# Minibinder design review: an Acidobacteriota AraC/XylS-type HTH protein

The target was an HTH araC/xylS-type domain-containing protein from an Acidobacteriota bacterium.

Target sequence: MLWSSRPINTKAFDYYPSLRKVREHFEISYAEPLSLAAAAAIASLEAKHFSKVFRKKVGIGFKEWMDVVRIGKAMDAIQAEYQSLSDIAFAVGFQDLRTFQRAFKEHAHMRPREYRREIMIHLDNPQVV

Starting binder: DKELEELIKEAESSGLYKGNIKRAIKYLKRKAEKKGKSAEEAKKEIIKFLKKWLKRIKEDAKQ

Folding the sequences together gives this model.
């Protein structure tokens, strides 16, 4: 899998109704599988065209973007209340913990356990002695 | 603000998705409020968190 560090152009979803429909769908249904073909159908585009337009306008590939969305939802779950990382991975649409941990590290530059520790520590560290 | 705004811009330009940065900031603000911390105390904790996050991004780039 190729790494991507390019910024995501979120304004593309404002300018292109076809891409906006896909984002609106996936922001609700992020835990469910979504094939390239199904996403292209939502956009009312042919699959090859959808894939090219998505990458060109958004700045990353459609599958990578889905991981970005799911990682954001995982951050929400980590911040809400304690759940095992395995439960979080499945709740946000990953099929196994290892794949989730790899995607989380790729997009957040921290492991999920590390992110949880860091975000909890900053507000719960005692100012003692 | 300028330090917080600059850190947010740096994090985004370093590859973090802006929505994920906002998620962390919103959470830290809400938790600070529940703990009775002032707005200035909350801002200091957010800056500390973002600096640590940026440090990890930079260390990944060296690898």
């Amino acid at each position: 899998m190729l790494w991507s560090s390019r910024p995501i152009n979120t304004k593309a979803f404002d300018y292109y109704p076809s891409l906006r429909k896909v984002r609106e769908h996936f922001e609700i249904s992020y835990a469910e599988p979504l094939s390239l073909a199904a996403a292209a159908a939502i956009a009312s585009l042919e699959a090859k065209h959808f894939s090219k337009v998505f990458r060109k306008k958004v700045g990353i590939g459609f599958k990578e973007w889905m991981d970005v969305v799911r990682i954001g939802k995982a951050m929400d779950a980590i911040q809400a209340e304690y759940q095992s990382l395995s439960d979080i991975a499945f709740a946000v649409g990953f099929q196994d913990l290892r794949t989730f941990q790899r995607a989380f590290k790729e997009h957040a530059h921290m492991r999920p356990r590390e992110y949880r520790r860091e975000i909890m520590i900053h507000l719960d560290n005692p100012q003692v002695v | 603000d300028k330090e917080l705004e600059e850190l947010i811009k740096e994090a985004e330009s370093s590859g973090l998705y802006k929505g994920n940065i906002k998620r962390a900031i919103k959470y830290l603000k809400r938790k600070a409020e529940k703990k009775g911390k002032s707005a200035e105390e909350a801002k200091k904790e957010i800056i500390k968190f973002l600096k640590k996050w940026l440090k990890r991004i930079k260390e990944d780039a060296k690898q």

All structures and binding effects here were computational predictions, with no experimental measurements behind them.

## The binder's third helix

Trial 1 modeled phenylalanine 49 to serine with isoleucine 57 to glutamine, and the pair appeared to impair binding severely. The binder's Phe49 had packed against the target's Tyr115, Glu118, Ile119 and His122, and its Ile57 against the target's His109. The variant could not be placed reliably. Lost hydrophobic packing was a plausible cause, though neither mutation could be singled out.

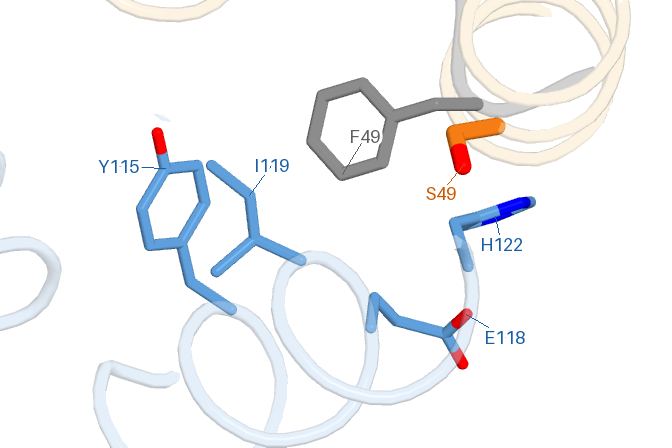
Phenylalanine 49 to serine, laid onto the earlier pose near Tyr115, Glu118, Ile119 and His122, with the old side chain gray, the new one orange and target residues blue. Dashes in these pictures mark polar contacts in a single prediction; the discussion ignores those that don't recur across predictions.

With phenylalanine 49 to methionine applied in trial 2, binding was presumably reduced. Methionine still reached the target's Tyr115 and Glu118 but missed Ile119 and His122. A flexible hydrophobic chain apparently covered this patch less well than a flat ring.

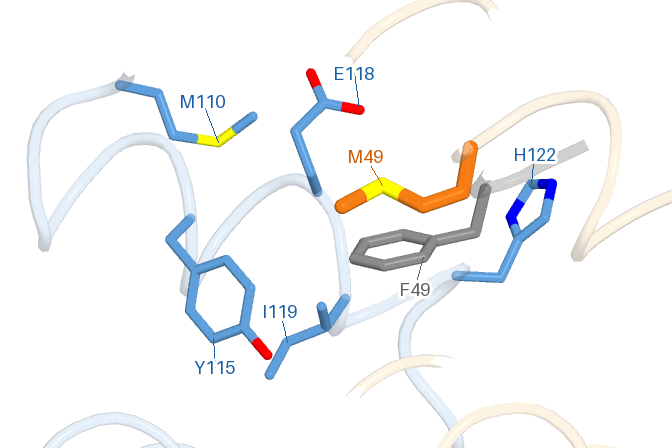
Phenylalanine 49 to methionine, with the target's Tyr115, Glu118, Ile119 and His122.

With tryptophan 53 to methionine, the trial 3 binder was predicted to grip the target far worse. Tryptophan had lain against the target's Met75, Met110 and Tyr115 and hydrogen-bonded to the Ala108 backbone. Methionine offers neither the broad ring nor its NH donor, which may explain why no dependable binding pose emerged.

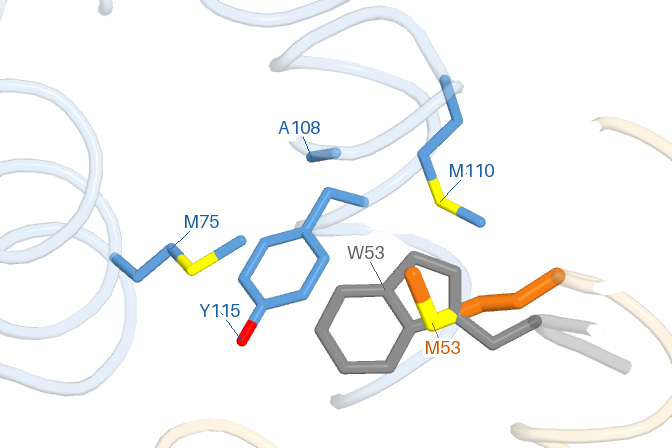
Tryptophan 53 to methionine, with the target's Met75, Ala108, Met110 and Tyr115.

## The binder's second helix

For arginine 23 to leucine, in trial 4, the binding outlook was likely negative. Arginine had packed on the target's Gly72 and Asp76, with a hydrogen bond to the Gly72 backbone and a salt bridge to Asp76, despite the like charge of nearby Lys73. Leucine, which can form neither bond, kept only the packing on Asp76, and the binder shifted.

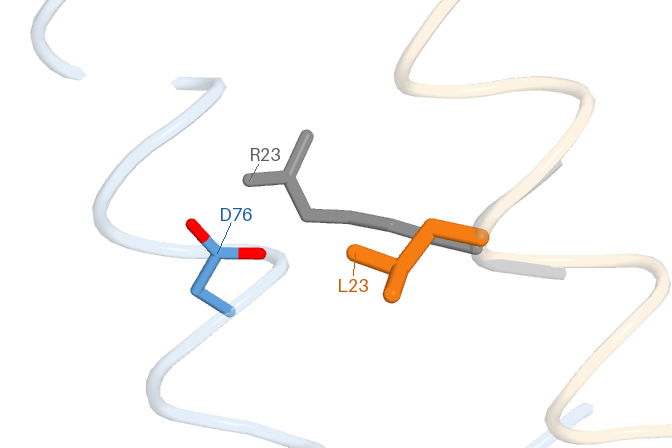
Arginine 23 to leucine beside the target's Asp76, with the old binder laid onto the new pose.

Under arginine 23 to glutamine, in trial 5, the modeled interface became weaker. Glutamine merely grazed the target's Asp76 and Gln79, and the pose moved again. Polarity without arginine's reach and charge seemed insufficient.

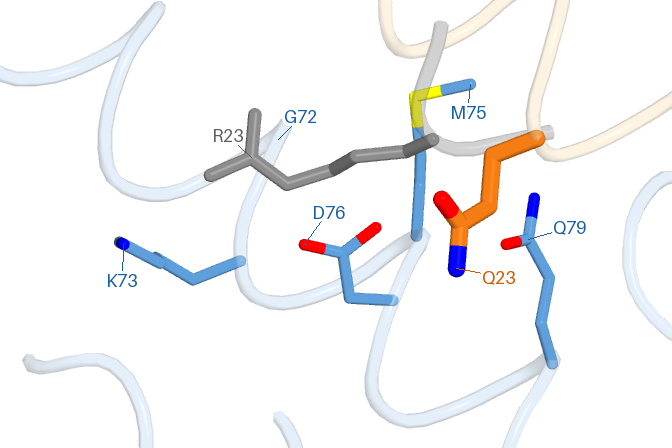
Arginine 23 to glutamine, with the target's Gly72, Lys73, Asp76 and Gln79.

With asparagine 20 to histidine and phenylalanine 49 to asparagine in place in trial 6, predicted binding fell. The binder's Asn20 had touched only the target's Met75, whereas histidine added Val68 and Ile71 and hydrogen-bonded to the Val68 backbone. The binder's Asn49, however, hardly met the target. That loss may have outweighed a gain at position 20, but histidine was never tried alone.

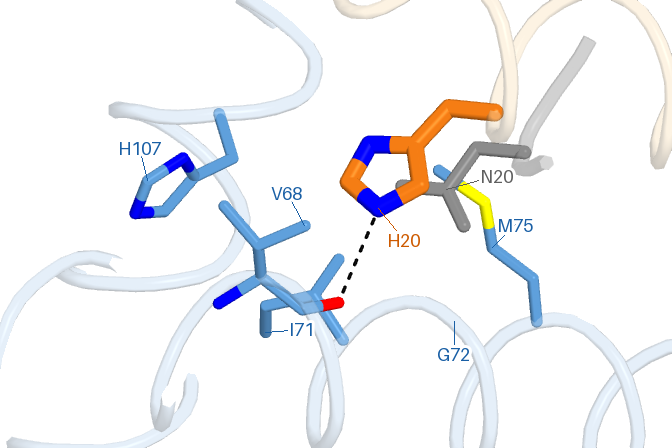
Asparagine 20 to histidine, with the target's Val68, Ile71 and Met75.

Trial 7 modeled asparagine 20 to valine with lysine 31 to arginine, which together appeared to impair binding. Valine, like asparagine, reached only the target's Met75. Arginine kept lysine's packing on the target's Leu123 but not its salt bridge to Asp124. The binder's Trp53 also lost the target's Met75 and Tyr115, and the cost could not be assigned to either mutation.

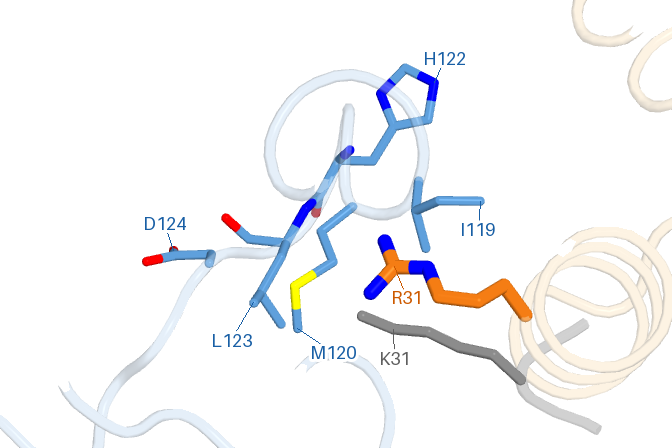
Lysine 31 to arginine, with the target's Leu123 and Asp124.

## The third helix and the first loop

With phenylalanine 49 to tyrosine applied in trial 8, binding was presumably much reduced. No trustworthy pose was found, although the only addition was a hydroxyl. The spot against the target's Tyr115 and Ile119 may have lacked room or a polar partner for it.

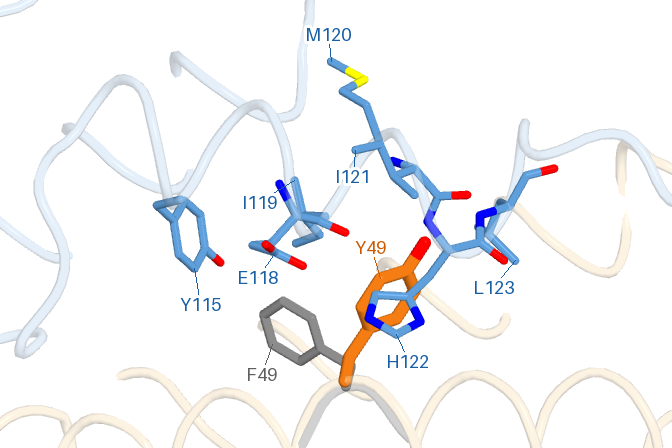
Phenylalanine 49 to tyrosine, laid onto the earlier pose near the target's Tyr115, Glu118, Ile119 and His122.

With arginine 56 to lysine, the trial 9 binder was expected to grip about the same. Lysine retained the packing on the target's Met110 and the salt bridge to Glu114. It gave up the bridge to Glu118 but also avoided the like charge of Arg117, and these effects may have offset each other. The baseline kept arginine.

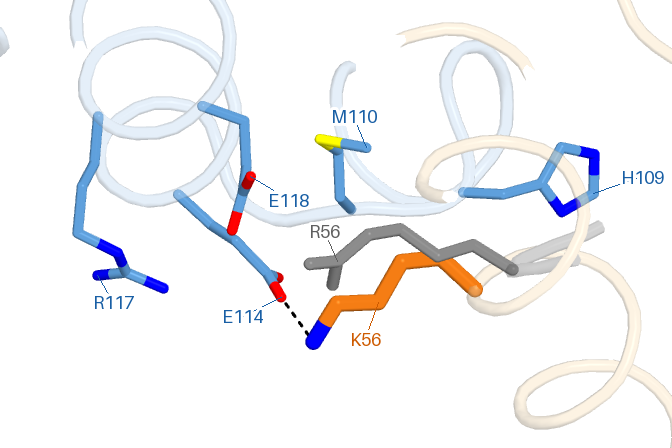
Arginine 56 to lysine, with the target's Met110, Glu114, Arg117 and Glu118.

Tyrosine 17 to proline, in trial 10, had a likely negative binding outlook. From the binder's loop, tyrosine had rested on the target's Ile8, Thr10 and Val68. The variant's placement was uncertain, but proline probably could not span that surface and may have distorted the loop.

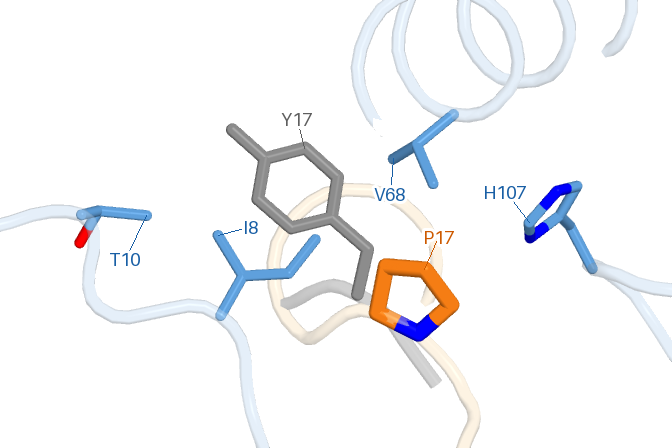
Tyrosine 17 to proline, with the target's Ile8, Thr10 and Val68.

Under leucine 16 to proline and aspartate 60 to asparagine, in trial 11, the predicted interface became far weaker. The binder's Leu16 had packed on the target's Ala108, while its Asp60 had formed a salt bridge with Lys105 and a hydrogen bond with His109. No reliable complex resulted. A constrained loop, the missing charge or both could have been responsible.

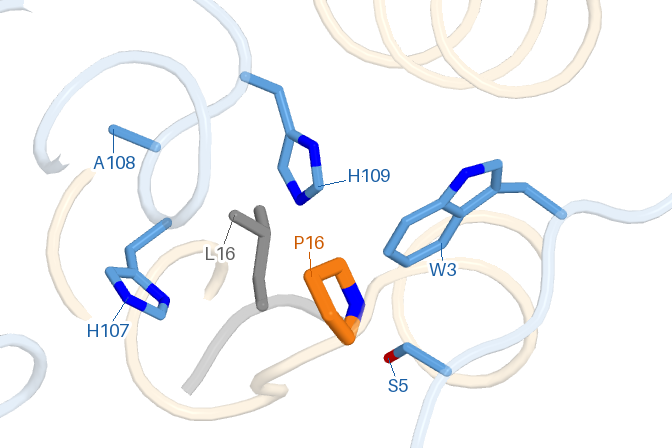
Leucine 16 to proline, with the target's His107, Ala108 and His109.

## The second helix and the following loop

With asparagine 20 to serine in place in trial 12, computed binding fell. Serine stayed against the target's Met75 and even gained a hydrogen bond to His107, so the contacts did not explain the decline.

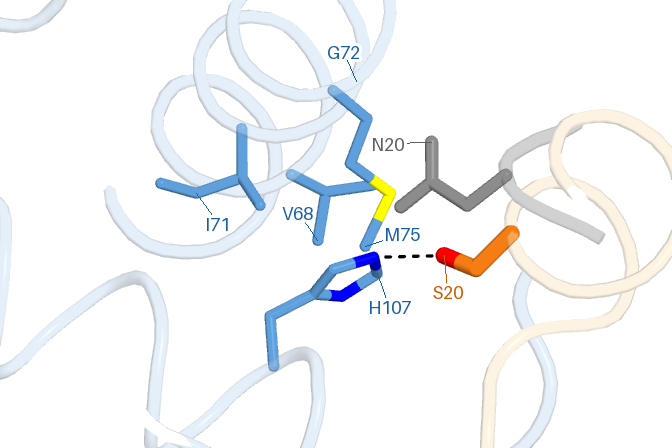
Asparagine 20 to serine, with the target's Met75 and His107.

Trial 13 modeled arginine 23 to lysine, which appeared to impair binding. The salt bridge to the target's Asp76 survived, but the packing and the hydrogen bond to the Gly72 backbone did not. Taken with leucine and glutamine, this suggested that the site needed arginine's branched guanidinium group as well as its charge.

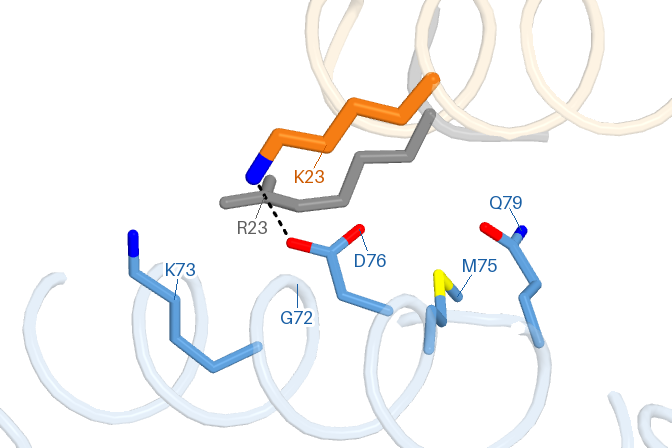
Arginine 23 to lysine, with the target's Gly72, Lys73 and Asp76.

With lysine 31 to proline applied in trial 14, binding was presumably reduced. Proline still touched the target's Leu123 but could not pair with Asp124, a bridge that the arginine variant had also lacked. It may have strained the binder's helix as well.

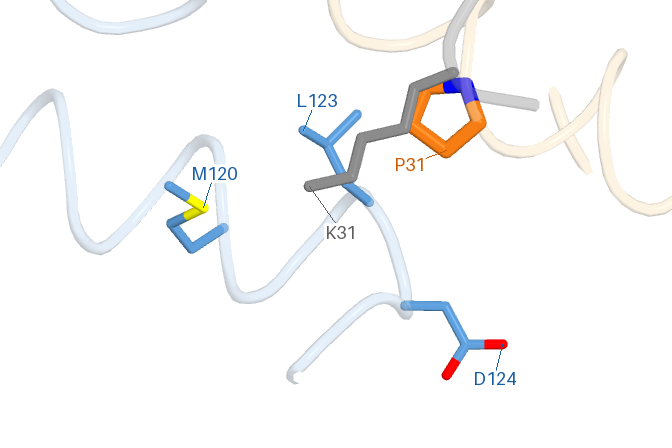
Lysine 31 to proline, with the target's Leu123 and Asp124.

With tyrosine 27 to phenylalanine and isoleucine 57 to alanine, the trial 15 binder was predicted to grip better. Phenylalanine kept tyrosine's packing on the target's Gln79 and Ile119 and added Met120 and Leu123, while alanine still met His109 as isoleucine had. Removing the hydroxyl may have suited this largely hydrophobic stretch, though neither mutation was tested separately. Both entered the baseline.

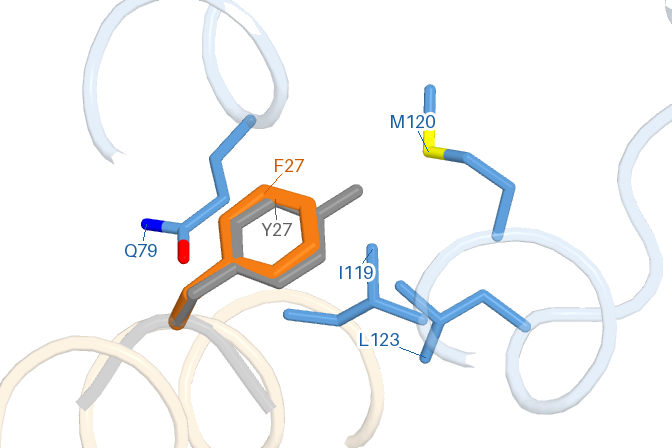
Tyrosine 27 to phenylalanine, with the target's Gln79, Ile119, Met120 and Leu123.

For asparagine 20 to tyrosine, in trial 16, the predicted binding outlook was strongly positive. Where asparagine had reached only the target's Met75, tyrosine also packed on Val68, Ile71, Gly72 and His107 and hydrogen-bonded to the Val68 backbone. A long aromatic side chain with a polar tip seemed to fill space that smaller residues had left open. Tyr20 joined the baseline.

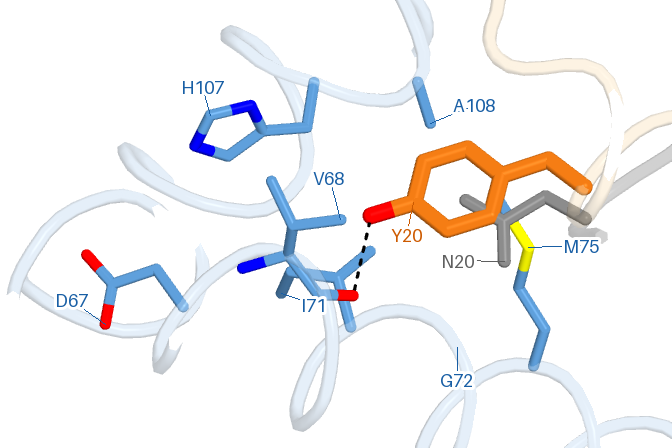
Asparagine 20 to tyrosine, with the target's Val68, Ile71, Gly72, Met75 and His107.

Under tyrosine 20 to isoleucine, in trial 17, the modeled interface became far weaker. Isoleucine packed on the target's Ile71, Met75 and Ala108 but lost Val68, Gly72, His107 and the hydrogen bond, and the binder shifted. Hydrophobicity alone apparently could not replace tyrosine's shape and hydroxyl.

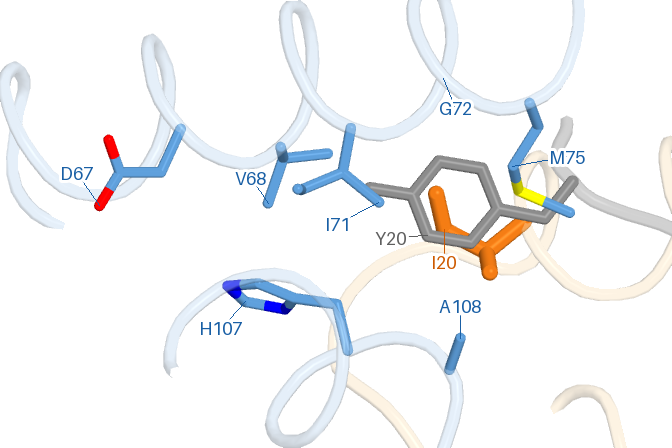
Tyrosine 20 to isoleucine, with the target's Val68, Ile71, Gly72, Met75, His107 and Ala108.

With lysine 37 to leucine in place in trial 18, predicted binding rose. Lysine had only brushed the target's His122, whereas leucine packed on Ile121 and Leu123, plausibly a better match for that nonpolar surface. Elsewhere, the binder's Glu10 and Ser14 gained contact with the target's Trp3, and its Trp53 lost the hydrogen bond to Ala108, so the benefit may not have been purely local. Leu37 was carried forward.

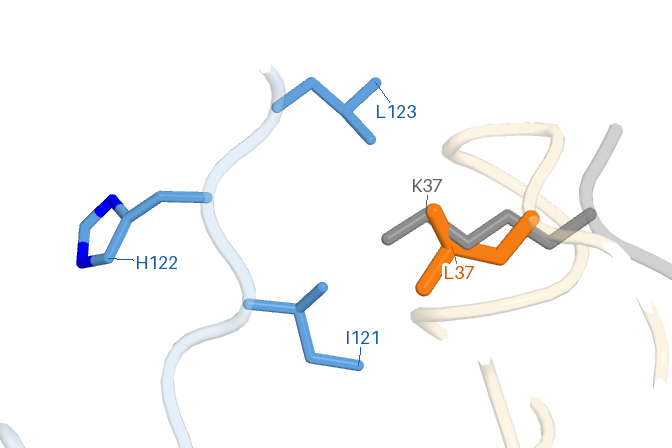
Lysine 37 to leucine, with the target's Ile121, His122 and Leu123.

## What the predictions favored for this target

The best design overall combined Tyr20, Phe27, Leu37 and Ala57. It was predicted to bind far better than the starting binder, with a confidently modeled interface.

Final binder: DKELEELIKEAESSGLYKGYIKRAIKFLKRKAEKKGLSAEEAKKEIIKFLKKWLKRAKEDAKQ

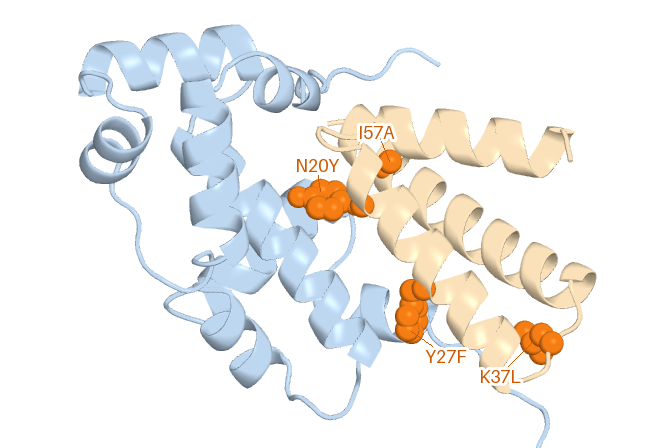
The final complex, with the target pale blue, the binder pale orange and side chains that differ from the start as orange spheres.

The predictions favored an aromatic core on the binder: Tyr20 reaching the target's Val68 backbone and His107, Phe49 against Tyr115 and Ile119, and Trp53 against Met75 and Met110. Around it, they favored the binder's Tyr17 on the target's Ile8, Thr10 and Val68, and Leu37 on Ile121 and Leu123. The binder's Phe27 and Ala57 were supported only as a pair.

Among the binder's charged positions, 23 called for arginine to engage the target's Gly72 and Asp76, while 56 accepted arginine or lysine opposite Glu114. The binder's Asp60 still paired with the target's Lys105, though its value was never isolated. Its Lys31 fared better than the variants tried, but finished paired with the target's Glu81 instead of Asp124.

The predictions argued against methionine at binder positions 49 and 53, tyrosine at 49, small or beta-branched residues at 20, and proline at 17 or 31, and possibly at 16.